# A nanobody against a Geomonas DUF4160 protein

The most distinctive residue of this site is the target's very first, a methionine that lies against the nanobody's binding loops. The target is a DUF4160 domain-containing protein from Geomonas. Every structure and binding change here is predicted by computer, and none is measured in the lab.

Target sequence: MPIISMFFGVIVYMFSHEEKGPSPPHVHAAYGDDYAIFSIQDGVLLEGKLPENKQILVQAWIEIHKEDLQADWCLAVSGQTPLPIKPLD

Starting nanobody: QVQLVESGGGSVQAGGSLRLSCAASGQTSSIAFMGWFRQAPGKEREGVAALETDSGNPYYADSVKGRFTVSLDNAKNTVYLQMNSLKPEDTALYYCAAYVPVSYTPYGYEPKAYWGQGTQVTVSA

Numbering is sequential along each chain, with no antibody scheme. Each candidate is compared with the parent, the best design so far, and edited residues always belong to the binder.

## CDR3 and CDR1

The first candidate is Y104P, at a CDR3 tyrosine that only grazes target K20. It is predicted to bind more strongly and becomes the parent. The proline makes no lasting target contact, but binder T105 gains a hydrogen bond to target E47, so a stiffer loop may be positioning its neighbor.

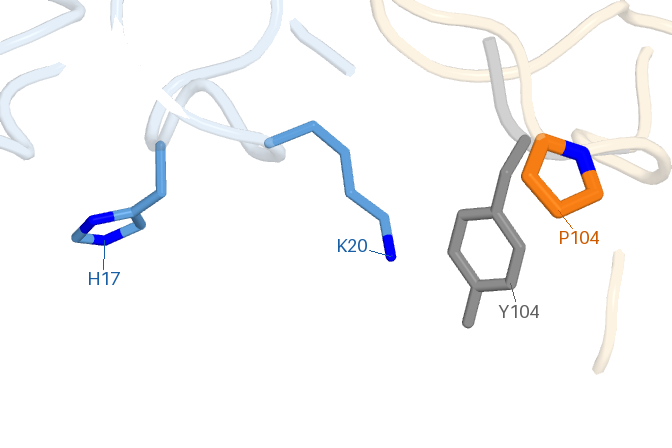
Y104P near target H17 and K20, with the old side chain gray, the new one orange and target residues blue. Only one of the repeated predictions is pictured each time, with dashes for its possible hydrogen bonds; the description keeps to bonds found in a majority of the models.

Y109H and E110T change CDR3 residues resting on target F15 and Y35, respectively. Predicted binding is on par with the parent, which stays. H109 only brushes target Y13 and F15, T110 still meets target Y35, and the bond from binder T105 to target E47 goes without evident cost.

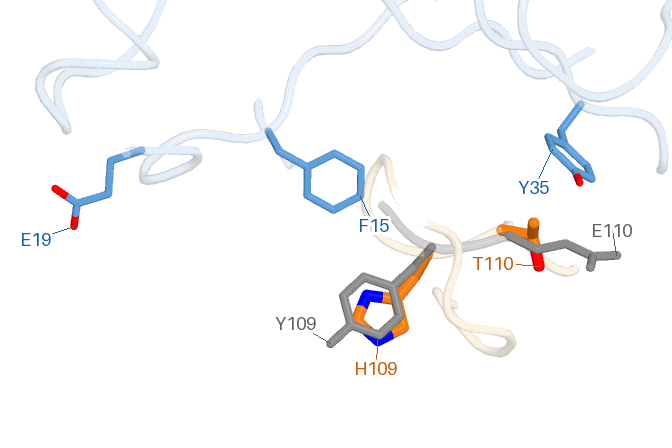
Y109H and E110T with target F15, E19 and Y35.

A32F enlarges a CDR1 alanine touching target M1. The model expects unaltered binding, and the edit is dropped. The ring also touches M1, while gains and losses elsewhere apparently cancel.

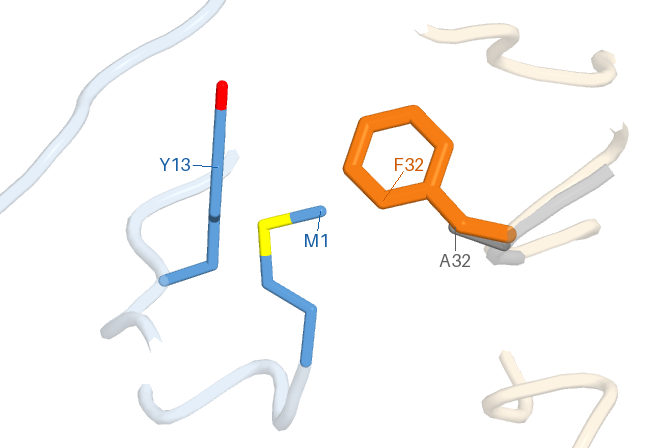
A32F with target M1 and Y13.

## Around target E47 and I3

T105E replaces the threonine bonded to target E47, and A113K replaces a CDR3 alanine skimming target G32 and D33. Predicted affinity falls steeply, and the model cannot place the binder reliably. Charge repulsion from E47 is plausible, though this pair alone cannot assign blame.

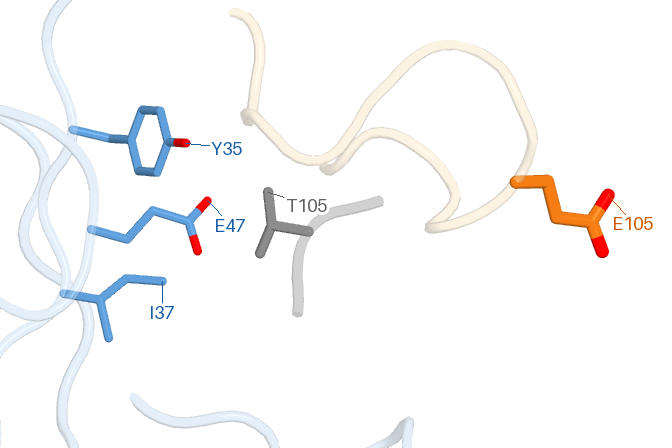
T105E, laid onto the parent's pose, with target Y35, I37 and E47.

Y59A and Y99E remove two tyrosines. Y59, in CDR2, bonds to the backbone of target I3 and contacts I3 and P84; Y99, in CDR3, lies against target I11 and A30. Predicted binding goes far down, leaving no trustworthy pose. Both edits strip rings from nonpolar surface, and either could be responsible.

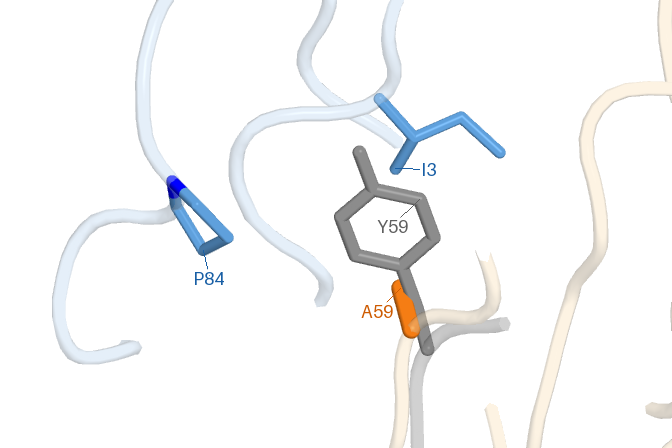
Y59A with target I3 and P84.

Next, T105E is tried alone, again replacing the partner of target E47. The binder is expected to attach far less firmly, and its placement is uncertain. This edit therefore suffices for the loss, probably by turning a hydroxyl–carboxylate bond into a meeting of negative charges.

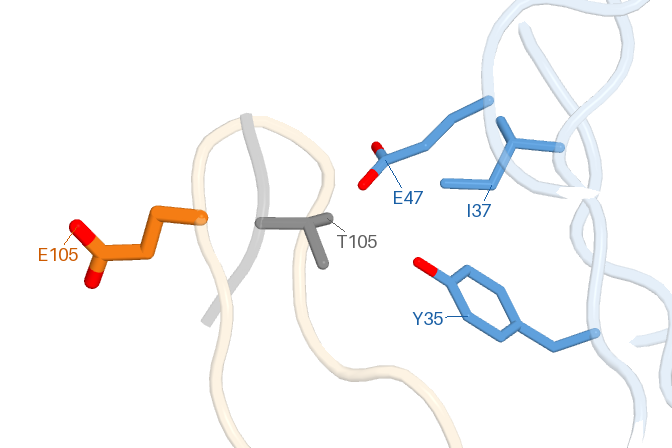
T105E with target Y35, I37 and E47.

E52M changes a CDR2 glutamate that touches target P2 and bonds to the backbone of target I3, while Y99E again removes the ring beside target I11 and A30. This candidate is predicted to bind far less strongly, with no dependable pose. Methionine cannot match that hydrogen bond, and E99 would bring charge to a nonpolar patch, but their effects cannot be separated.

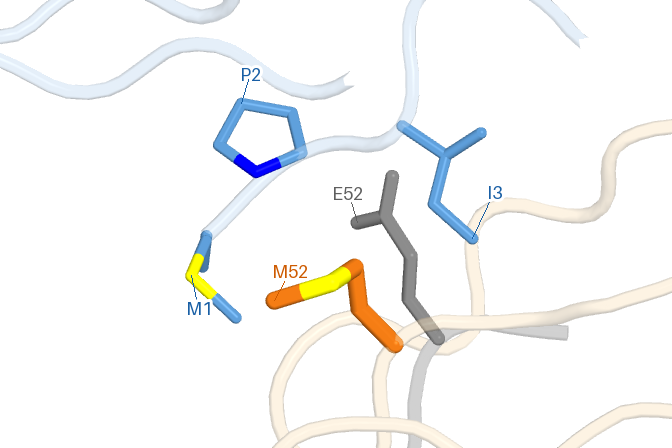
E52M with target M1, P2 and I3.

E52D and Y59L change both CDR2 residues bonded to the backbone of target I3. The pair is predicted to be far superior and becomes the parent. D52 keeps its bond and touches target M1, P2 and I3; L59 gives up its bond but lies along target I3, I4, S5 and P84. Binder D54 now bonds to the backbone of target M1, and binder Y109 reaches that residue too. Smaller side chains may let the target's N-terminus settle closer, though neither edit can claim the credit alone.

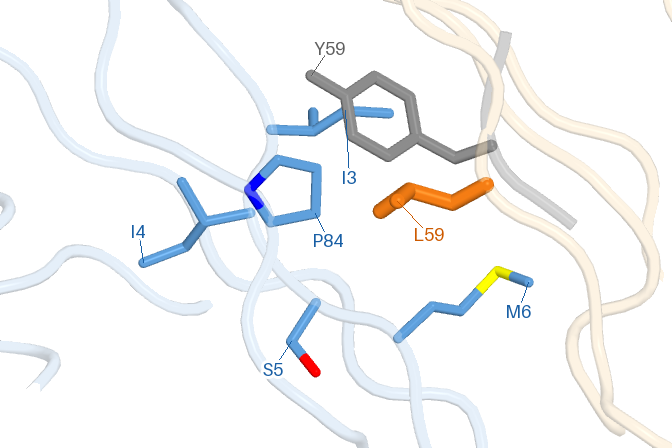
Y59L with target I3, I4, S5, M6 and P84.

## The CDR3 tip

Y107E replaces a tyrosine nestled among target S23, P24, I37, L46 and E47, with backbone bonds to target H17 and H26. The model expects greatly diminished binding. E107 touches only target H26 and I37, loses those bonds and sits near the like charge of E47. The pocket seems to favor a broad, uncharged ring.

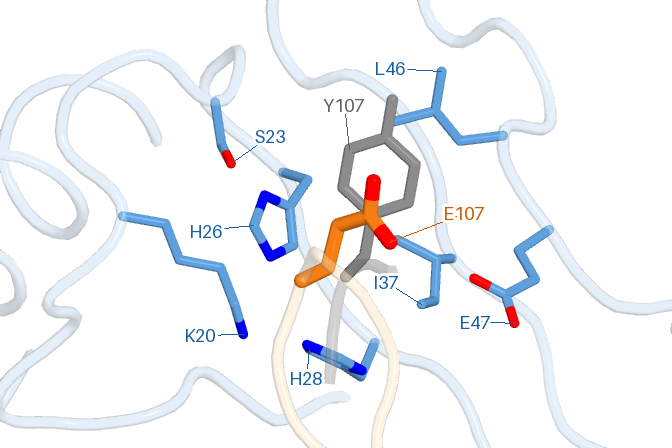
Y107E with target K20, S23, H26, H28, I37, L46 and E47.

Y107R changes the same tyrosine, together with Y109T, at a ring now touching target M1 and H17. Predicted affinity drops sharply. R107 reaches target H26, I37 and L46 without the backbone bonds, and T109 merely grazes target Y13. A positive charge does not appear to substitute for the ring, although T109 may share the blame.

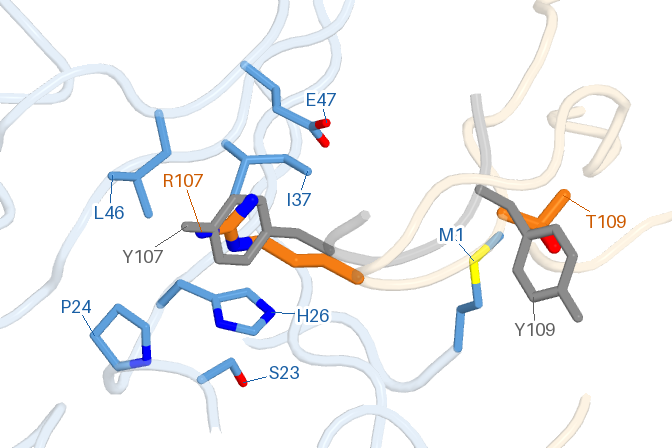
Y107R and Y109T with target M1, S23, P24, H26, I37, L46 and E47.

P106T changes a proline in glancing contact with target K20 and E47. Predicted binding stays put, and so does the parent. The threonine only skims E47, suggesting that this side chain contributes little.

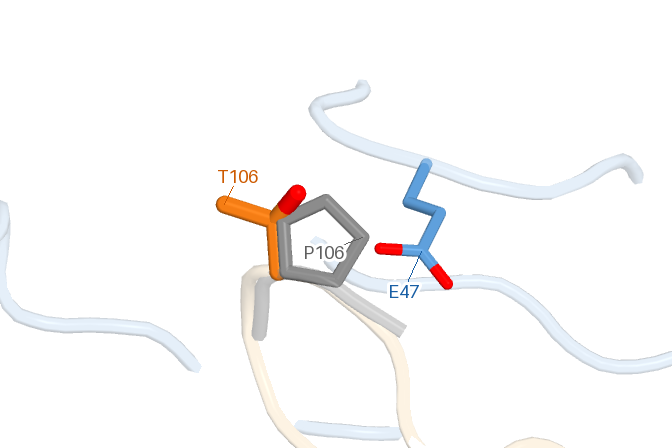
P106T with target E47.

## The target's N-terminus and Y35

D52V replaces the aspartate that touches target M1, P2 and I3 and bonds to the I3 backbone. The binder is expected to hold far less firmly. Valine touches the same residues but cannot make the bond, and binder D54 and Y109 lose their hold on M1. Nonpolar contact alone seems insufficient here.

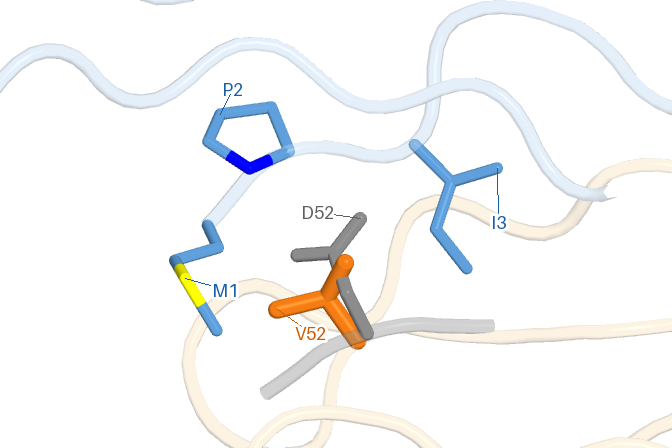
D52V with target M1, P2 and I3.

A50M enlarges a CDR2 alanine just within reach of target I3, M6 and I11, while D52G removes the aspartate bonded to target I3. The candidate is predicted to bind less strongly. M50 rests against target M6 and I11, but G52 hardly meets I3. The added contact may partly offset the missing bond, though neither edit is isolated.

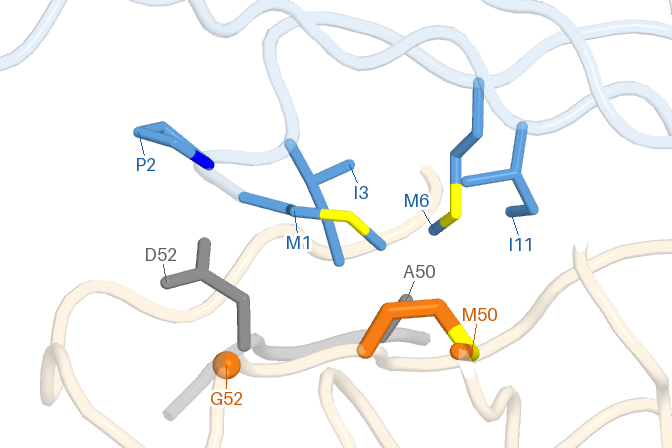
A50M and D52G with target M1, P2, I3, M6 and I11.

E110D shortens the glutamate lying on target Y35. Its predicted binding is inferior to the parent's. D110 still touches Y35 but sits close to target E47, and binder T105 loses its bonds to target K20 and E47. Since neutral threonine was tolerated here in an earlier pair, the trouble is probably where the charge sits.

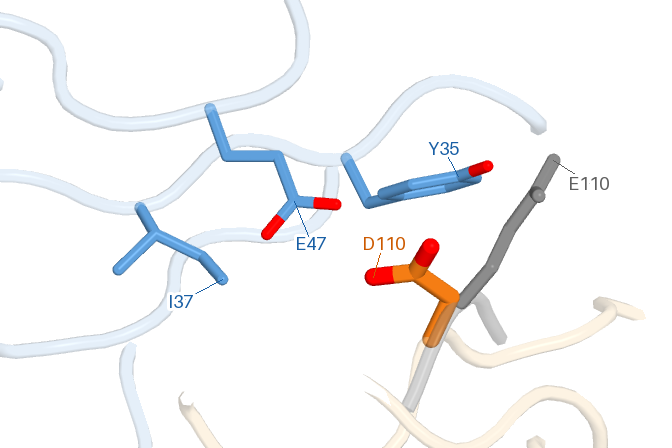
E110D with target Y35, I37 and E47.

D52V returns with L59Y, replacing the aspartate bonded to target I3 and the leucine along target I3, I4, S5 and P84. The model expects much weaker binding. Y59 regains its bond to the I3 backbone, but V52 makes only faint contact and binder D54 loses its bond to target M1. The tyrosine's bond apparently cannot stand in for the aspartate's.

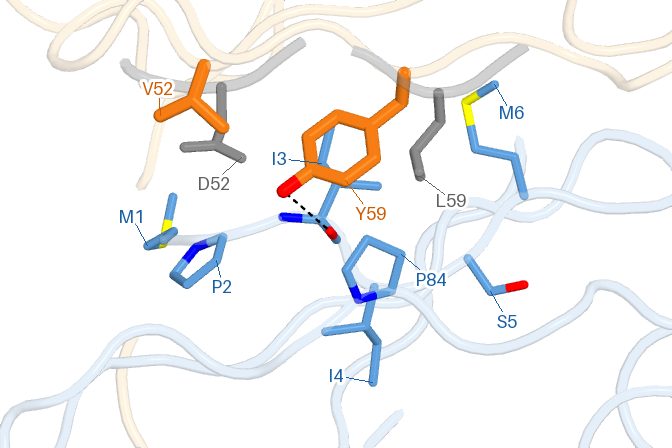
L59Y and D52V with target M1, P2, I3, I4, S5, M6 and P84.

## Both sides of the site

D54S changes the CDR2 aspartate that bonds to target M1 and touches P2, and Y107W changes the tyrosine beside target I37 and L46. Predicted affinity holds steady, and the parent is kept. S54 only brushes M1 and P2, while W107 fills much the same pocket, with backbone bonds to target H26 and H28. Unless the edits offset each other, another aromatic serves at 107 and the D54 bond is dispensable.

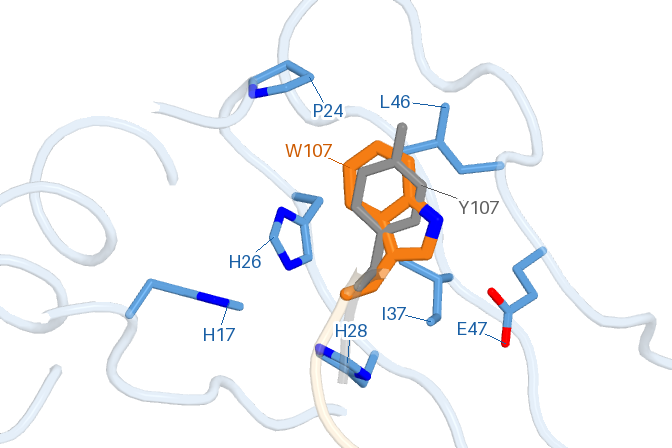
Y107W with target H17, P24, H26, H28, I37, L46 and E47.

P111I replaces a CDR3 proline resting on target Y35. Predicted binding goes up, and the edit is kept. The isoleucine contacts target M1 instead, and its branched, nonpolar side chain plausibly suits that methionine.

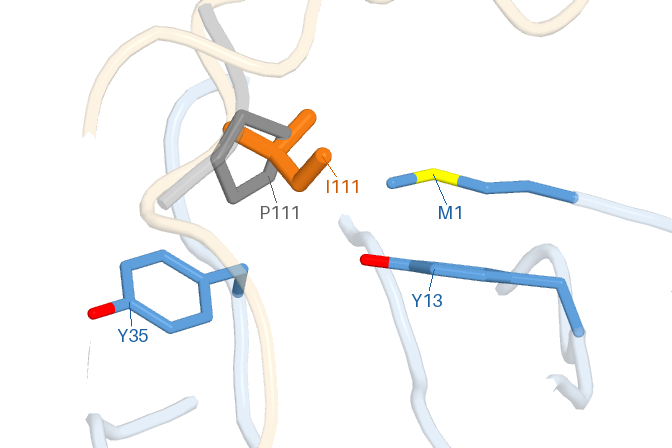
P111I with target M1, Y13 and Y35.

## What this target wants

The best design carries E52D, Y59L, Y104P and P111I. It is predicted to bind far better than the starting nanobody, with a confidently modelled interface.

Final nanobody: QVQLVESGGGSVQAGGSLRLSCAASGQTSSIAFMGWFRQAPGKEREGVAALDTDSGNPLYADSVKGRFTVSLDNAKNTVYLQMNSLKPEDTALYYCAAYVPVSPTPYGYEIKAYWGQGTQVTVSA

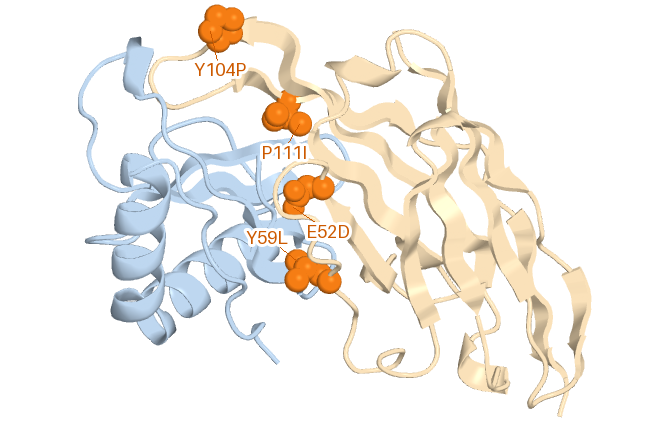
The final complex, with the target pale blue, the binder pale orange and side chains that differ from the start as orange spheres.

At the target's N-terminus, the predictions favor a hydrogen-bond acceptor at binder position 52 for the backbone of target I3, best seen as aspartate paired with leucine at 59. Isoleucine at 111 joins binder A32, P101 and Y109 around target M1. Binder Y99, beside target A30, looks worth keeping, although it is never changed alone.

At the CDR3 tip, they favor proline at 104, threonine at 105 facing target E47, and an aromatic ring at 107 against target P24, I37 and L46. Positions 32 and 106 appear more forgiving. The changes they discourage are losing the acceptor at 52, replacing the ring at 107 with a charged side chain, and bringing a carboxylate close to target E47 from position 105, 107 or 110.